User: What surface does this minibinder cover on its target, the COX assembly mitochondrial protein from Cyclophyllidea?

Target: MGNFLFKSDTLDFAVLPSEKIEGPLGLGFPDDDRLNNVEKETLIPALCMQHVRRNHCAKEWGELAECSKKWHWASVALCRKMFDDSMNCSKKILSDPEFQEEMRKRYLELRATYRSTGIEPKY

Starting binder: MSEEDEKFIFKAFKNPDADYTLEEIKRLKPLMIRFAKENNLSLNDRMLLGFSLDAVIEKYEEREQ

Expert: It covers a mostly helical patch from target W61 to F83, plus a loop near the N-terminus. Several binder side chains surround target W73, while the binder's third helix supplies most other contacts. All structures and outcomes here are computed predictions about the interface, not measurements.

User: Is a variant with A to M at position 12 and M to I at position 32 predicted to bind better?

Expert: Both original residues, in the first and second helices, touch target W73. No, it is predicted worse. No reliable pose emerges, and either replacement could be responsible.

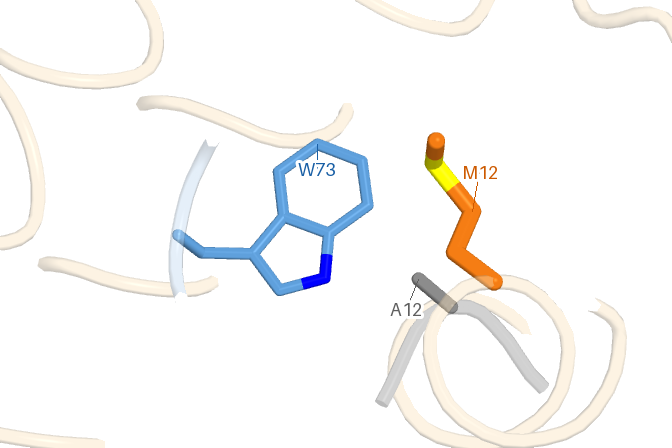
A to M at position 12, overlaid on the parent pose near target W73, with the old side chain gray, the new orange and the target blue. Each close-up shows one of several predicted models, with close polar atoms joined by dashes; some don't hold up in repeat predictions, and the text doesn't count them.

User: I only have budget for improvements. Does D to E at position 45 with L to E at position 53 qualify?

Expert: In the third helix, D45 touches target V76 and forms a salt bridge with target R80; binder L53 meets target W73. It doesn't; predicted binding goes down. The pose is uncertain, but charge beside the tryptophan may be costly.

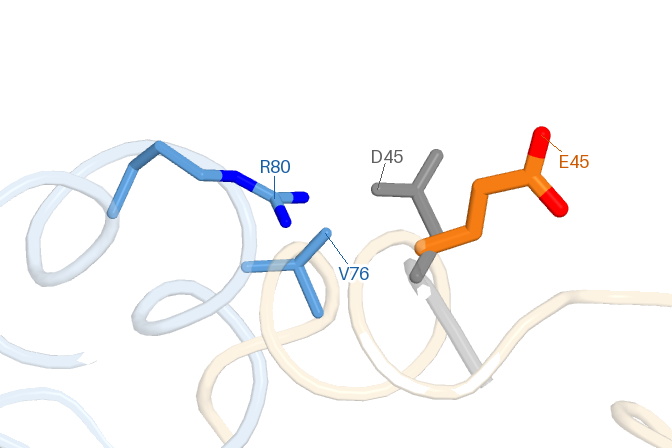
D to E at position 45, overlaid on the parent pose near target V76 and R80.

User: Does F to M at position 13 with M to G at position 47 help, or is it a liability?

Expert: Binder F13 grazes target W73, and binder M47 rests against target F83. It's a predicted liability. There is no dependable pose, though glycine could cost both packing and helix stability.

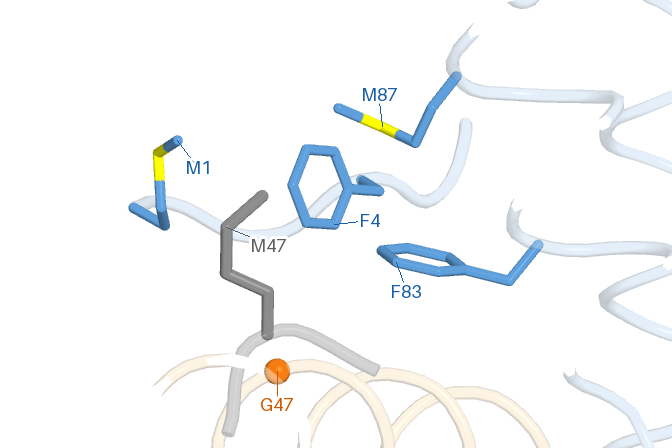
M to G at position 47, overlaid on the parent pose near target F83 and M87.

User: Is D to S at position 54 predicted better?

Expert: Binder D54 contacts target N3 and L5. No, predicted comparable. The geometry is unresolved, but the acid seems dispensable.

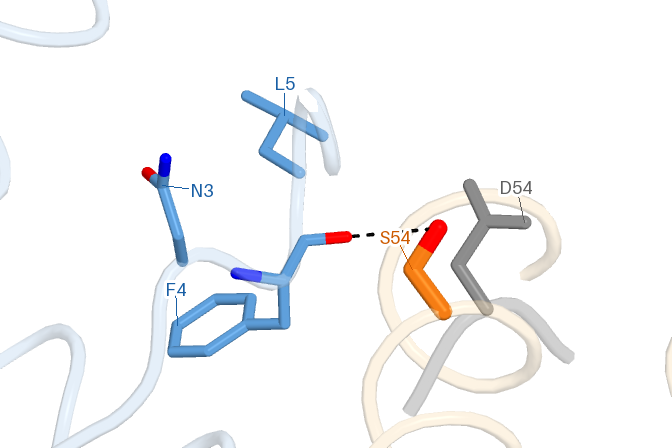
D to S at position 54, with target N3, F4 and L5.

User: Does F to Y at position 13 earn a place in my budget?

Expert: This first-helix phenylalanine only brushes target W73. It doesn't; predicted binding falls. Without a trustworthy pose, the added hydroxyl's cost is unexplained.

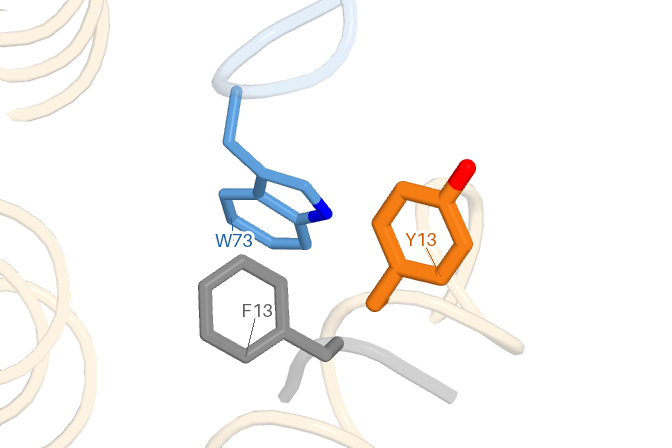
F to Y at position 13, with target W73.

User: Is A to V at position 55 an improvement or a liability?

Expert: From the third helix, A55 just reaches target L5, A65, S68 and K69. The replacement improves predicted binding and enters the parent sequence. Valine fits against those residues, probably filling spare room, and binder L48 gains target L64, although binder E58 loses its salt bridge to target K69.

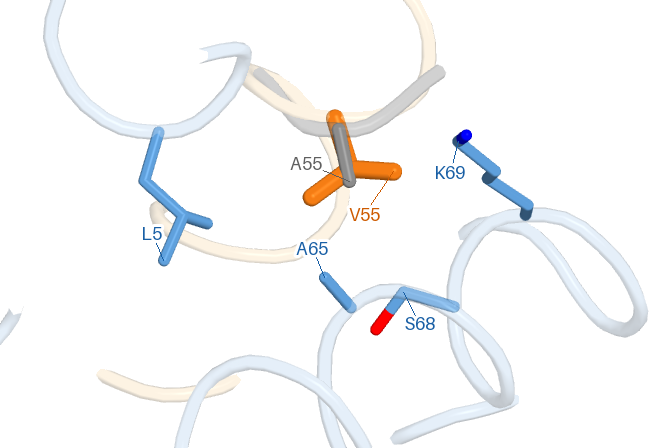
A to V at position 55, with target L5, A65, S68 and K69.

User: Does Y to R at position 60 make a better predicted binder?

Expert: Binder Y60 skims target H72. No, predicted far worse, with no reliable pose. So light a contact doesn't explain the drop; perhaps the ring supports the binder's own fold.

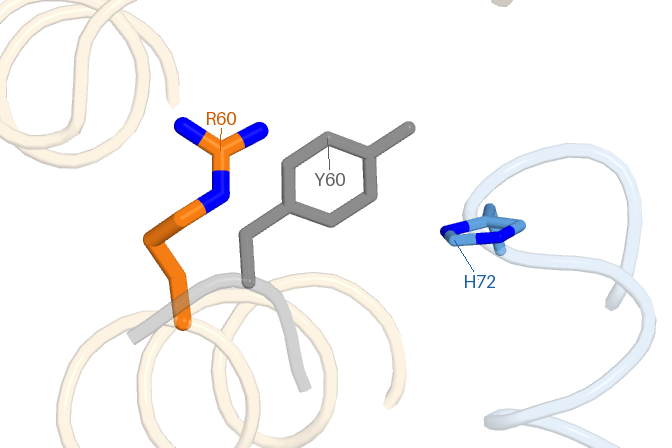
Y to R at position 60, with target H72.

User: Does N to Y at position 44 qualify for my budget?

Expert: N44, early in the third helix, touches target F83. It qualifies; predicted binding rises, and the parent sequence takes it. Tyrosine keeps that contact, reaches target M87 and hydrogen-bonds to target D84, so its ring and hydroxyl appear to suit this partly polar surface.

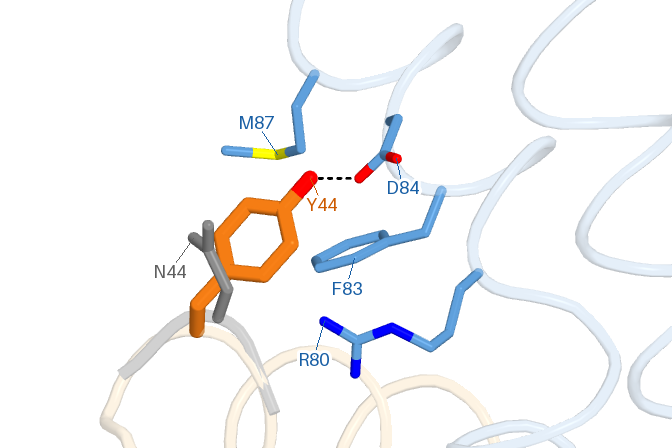
N to Y at position 44, with target F83, D84 and M87.

User: Does F to W at position 13 with K to T at position 59 help or hurt?

Expert: Binder F13 grazes target W73, while binder K59 hydrogen-bonds to the target's H72 and K69 backbone. The pair hurts predicted binding. Tryptophan adds no firm contact, and the shorter threonine loses those bonds, a plausible cause that isn't isolated here.

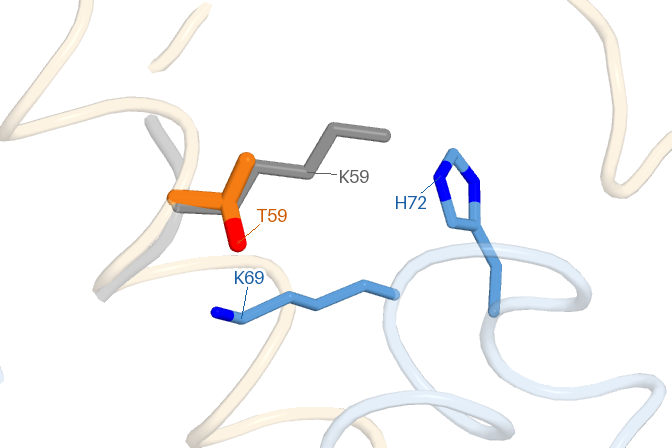
K to T at position 59, with target K69 and H72.

User: Is the variant with N to F at position 15 predicted better?

Expert: N15, in a binder loop, brushes target W73. No, predicted worse. The new ring finds no lasting partner on the target and may sit exposed to water.

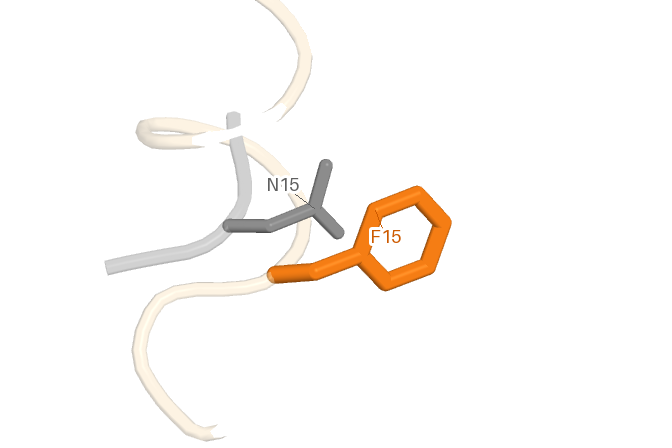
N to F at position 15, with no target residue close enough to draw.

User: Is L to K at position 53 worth my budget?

Expert: Binder L53 lies against target W73. It isn't; predicted binding drops sharply. The pose is uncertain, but together with the earlier glutamate variant, this suggests the site disfavors either charge.

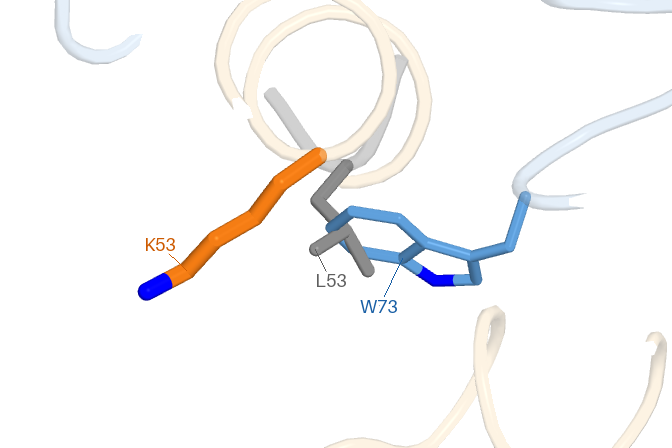
L to K at position 53, with target W73.

User: Is Y to S at position 44 with L to F at position 48 a gain or a liability?

Expert: Binder Y44 engages target F83, D84 and M87; binder L48 nestles among target L64, S75, V76, R80 and F83. It's a predicted liability. Phenylalanine adds target C79, but serine gives up nearly all of tyrosine's contacts, which may outweigh that.

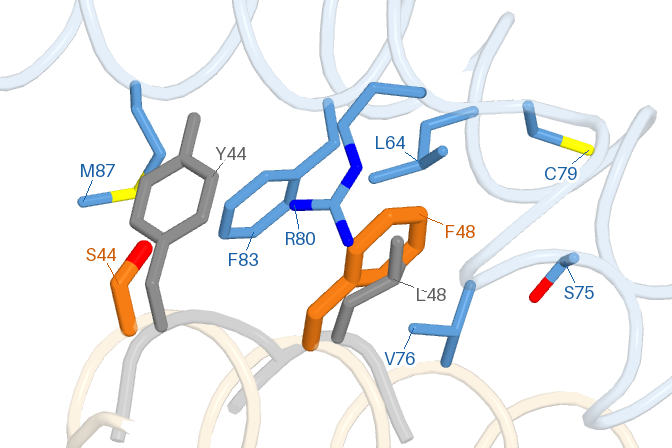
Y to S at position 44 and L to F at position 48, with target V76, C79, F83 and M87.

User: Is D to Q at position 17 with L to W at position 41 predicted better?

Expert: Both sit in binder loops, where D17 grazes target H72 and L41 has no consistent target contact. Yes, predicted better, and both join the parent sequence. Glutamine touches target W71 and hydrogen-bonds to the target's K70 backbone, while tryptophan meets target V76. Their longer reach may offset some contacts lost at target W73 and S68, but neither can take sole credit.

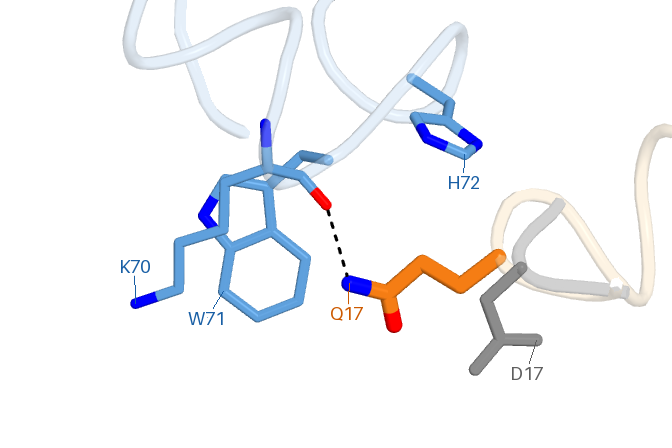
D to Q at position 17, with target K70, W71 and H72.

User: Does L to I at position 48 with L to F at position 49 make my budget?

Expert: Both leucines touch target V76, with binder L48 spanning target L64 to F83. It doesn't; predicted binding falls steeply. Phenylalanine gains target W73, but isoleucine loses target L64 and S75, suggesting a poorer shape match, though either replacement could contribute.

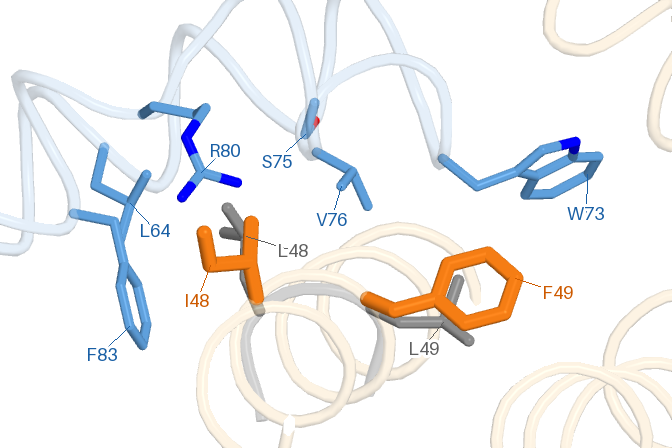
L to I at position 48 and L to F at position 49, with target L64, W73, S75 and V76.

User: Does A to L at position 12 improve binding, or is it a liability?

Expert: The backbone of binder A12 hydrogen-bonds to target W73. It's a large predicted liability. Leucine keeps the bond and adds packing there, so its contacts don't explain the result. Crowding is possible and would also fit the earlier methionine variant.

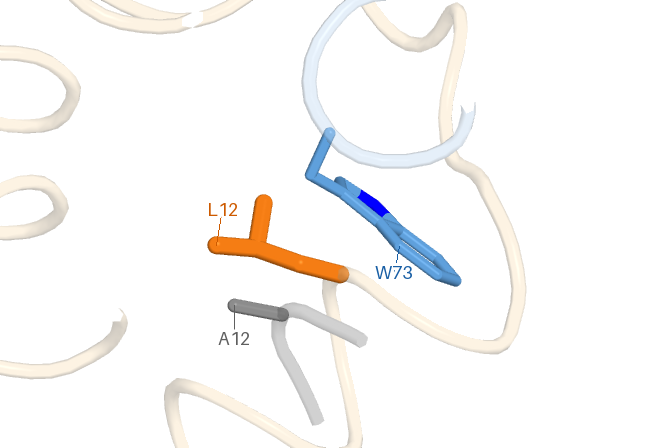
A to L at position 12, with target W73.

User: Is L to I at position 49 expected to bind better?

Expert: Binder L49 touches target V76. No, predicted comparable, so leucine stays. Isoleucine keeps that contact and adds target W73, apparently an even hydrophobic trade.

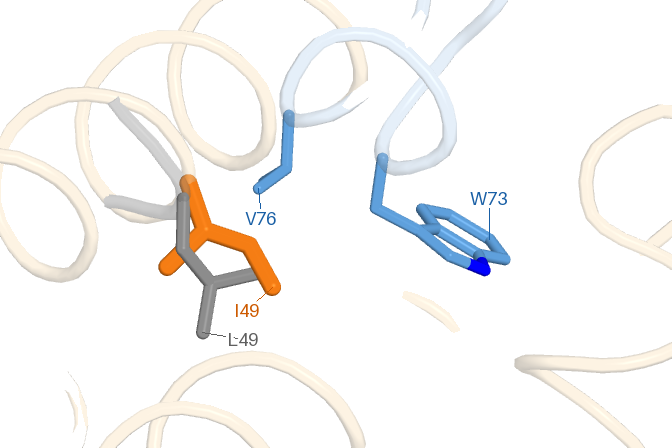
L to I at position 49, with target W73 and V76.

User: Should my budget cover D to H at position 54?

Expert: Binder D54 now only skims target G2, N3 and L5. No; predicted binding is flat. Histidine reaches target F6, but as with serine, the position seems tolerant.

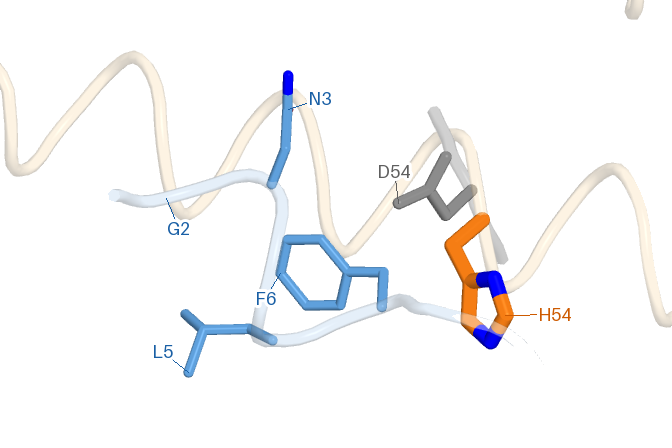
D to H at position 54, with target G2, N3, L5 and F6.

User: Does K to E at position 7 with I to L at position 25 help or hurt?

Expert: These residues, in the first and second helices, have no persistent target contact in the parent sequence. Neither; the pair is predicted neutral. Binder L25 gains target W73 as binder L28 loses it, perhaps just redistributing the packing.

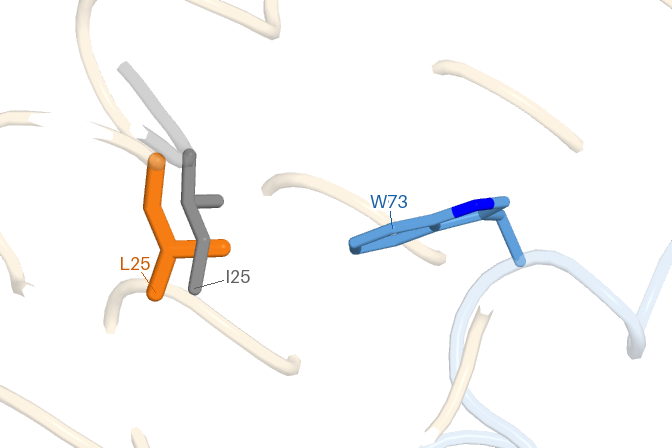
I to L at position 25, with target W73.

User: Is L to R at position 48 with S to N at position 52 predicted better?

Expert: Binder L48 sits among target L64, S75, V76, R80 and F83; binder S52 brushes target S68, H72, W73 and S75. No, predicted far worse. Asparagine hydrogen-bonds to target S68 and S75, and arginine to the target's V76 backbone. However, arginine loses target L64 and S75 and brings positive charge near target R80, which may outweigh those bonds.

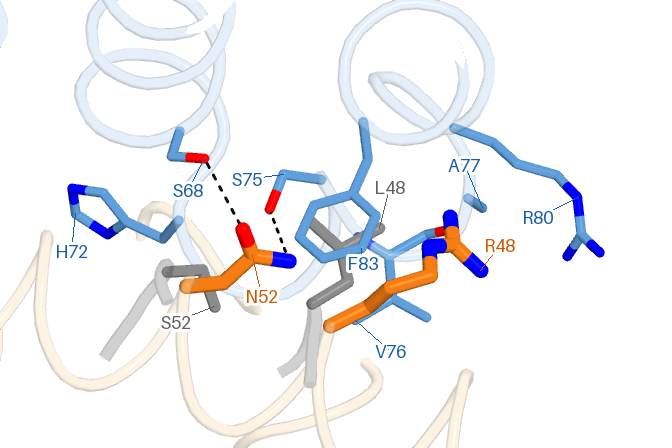
L to R at position 48 and S to N at position 52, with target S68, S75, V76 and R80.

User: Which design comes out best?

Expert: It is this sequence: MSEEDEKFIFKAFKNPQADYTLEEIKRLKPLMIRFAKENNWSLYDRMLLGFSLDVVIEKYEEREQ

It carries D to Q at position 17, L to W at position 41, N to Y at position 44 and A to V at position 55. It is predicted to bind far better than the start, with a confidently modelled interface.

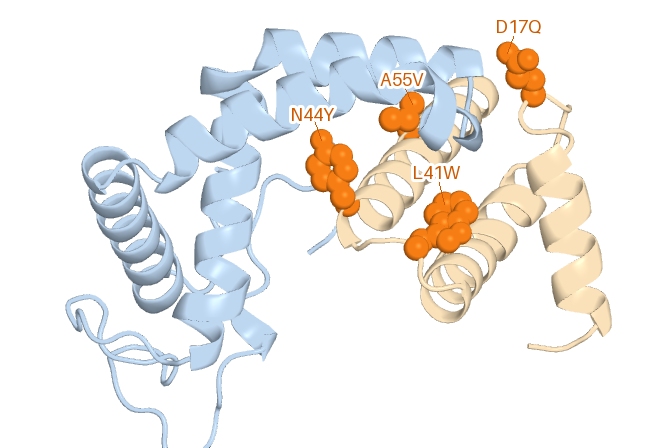
The final complex, with the target pale blue, the binder pale orange and replaced side chains as orange spheres.

User: What does this target want from a binder?

Expert: The predictions favor a largely nonpolar cradle for target W73, built from binder P16, Y20, L28, M32, L53 and V56, with a small alanine at position 12. Along the third helix, they favor leucine at 48, valine at 55 and tyrosine at 44. The best model also retains binder F51's aromatic packing and binder K59's hydrogen bonds, while binder Q17 and W41, favored as a pair, extend the loop contacts.

They disfavor charge at binder position 53 and probably 48, bulk at 12, phenylalanine at 15, arginine at 60 and, apparently, replacing binder F13. Position 54 looks tolerant, and extra contacts alone do not ensure better predicted binding.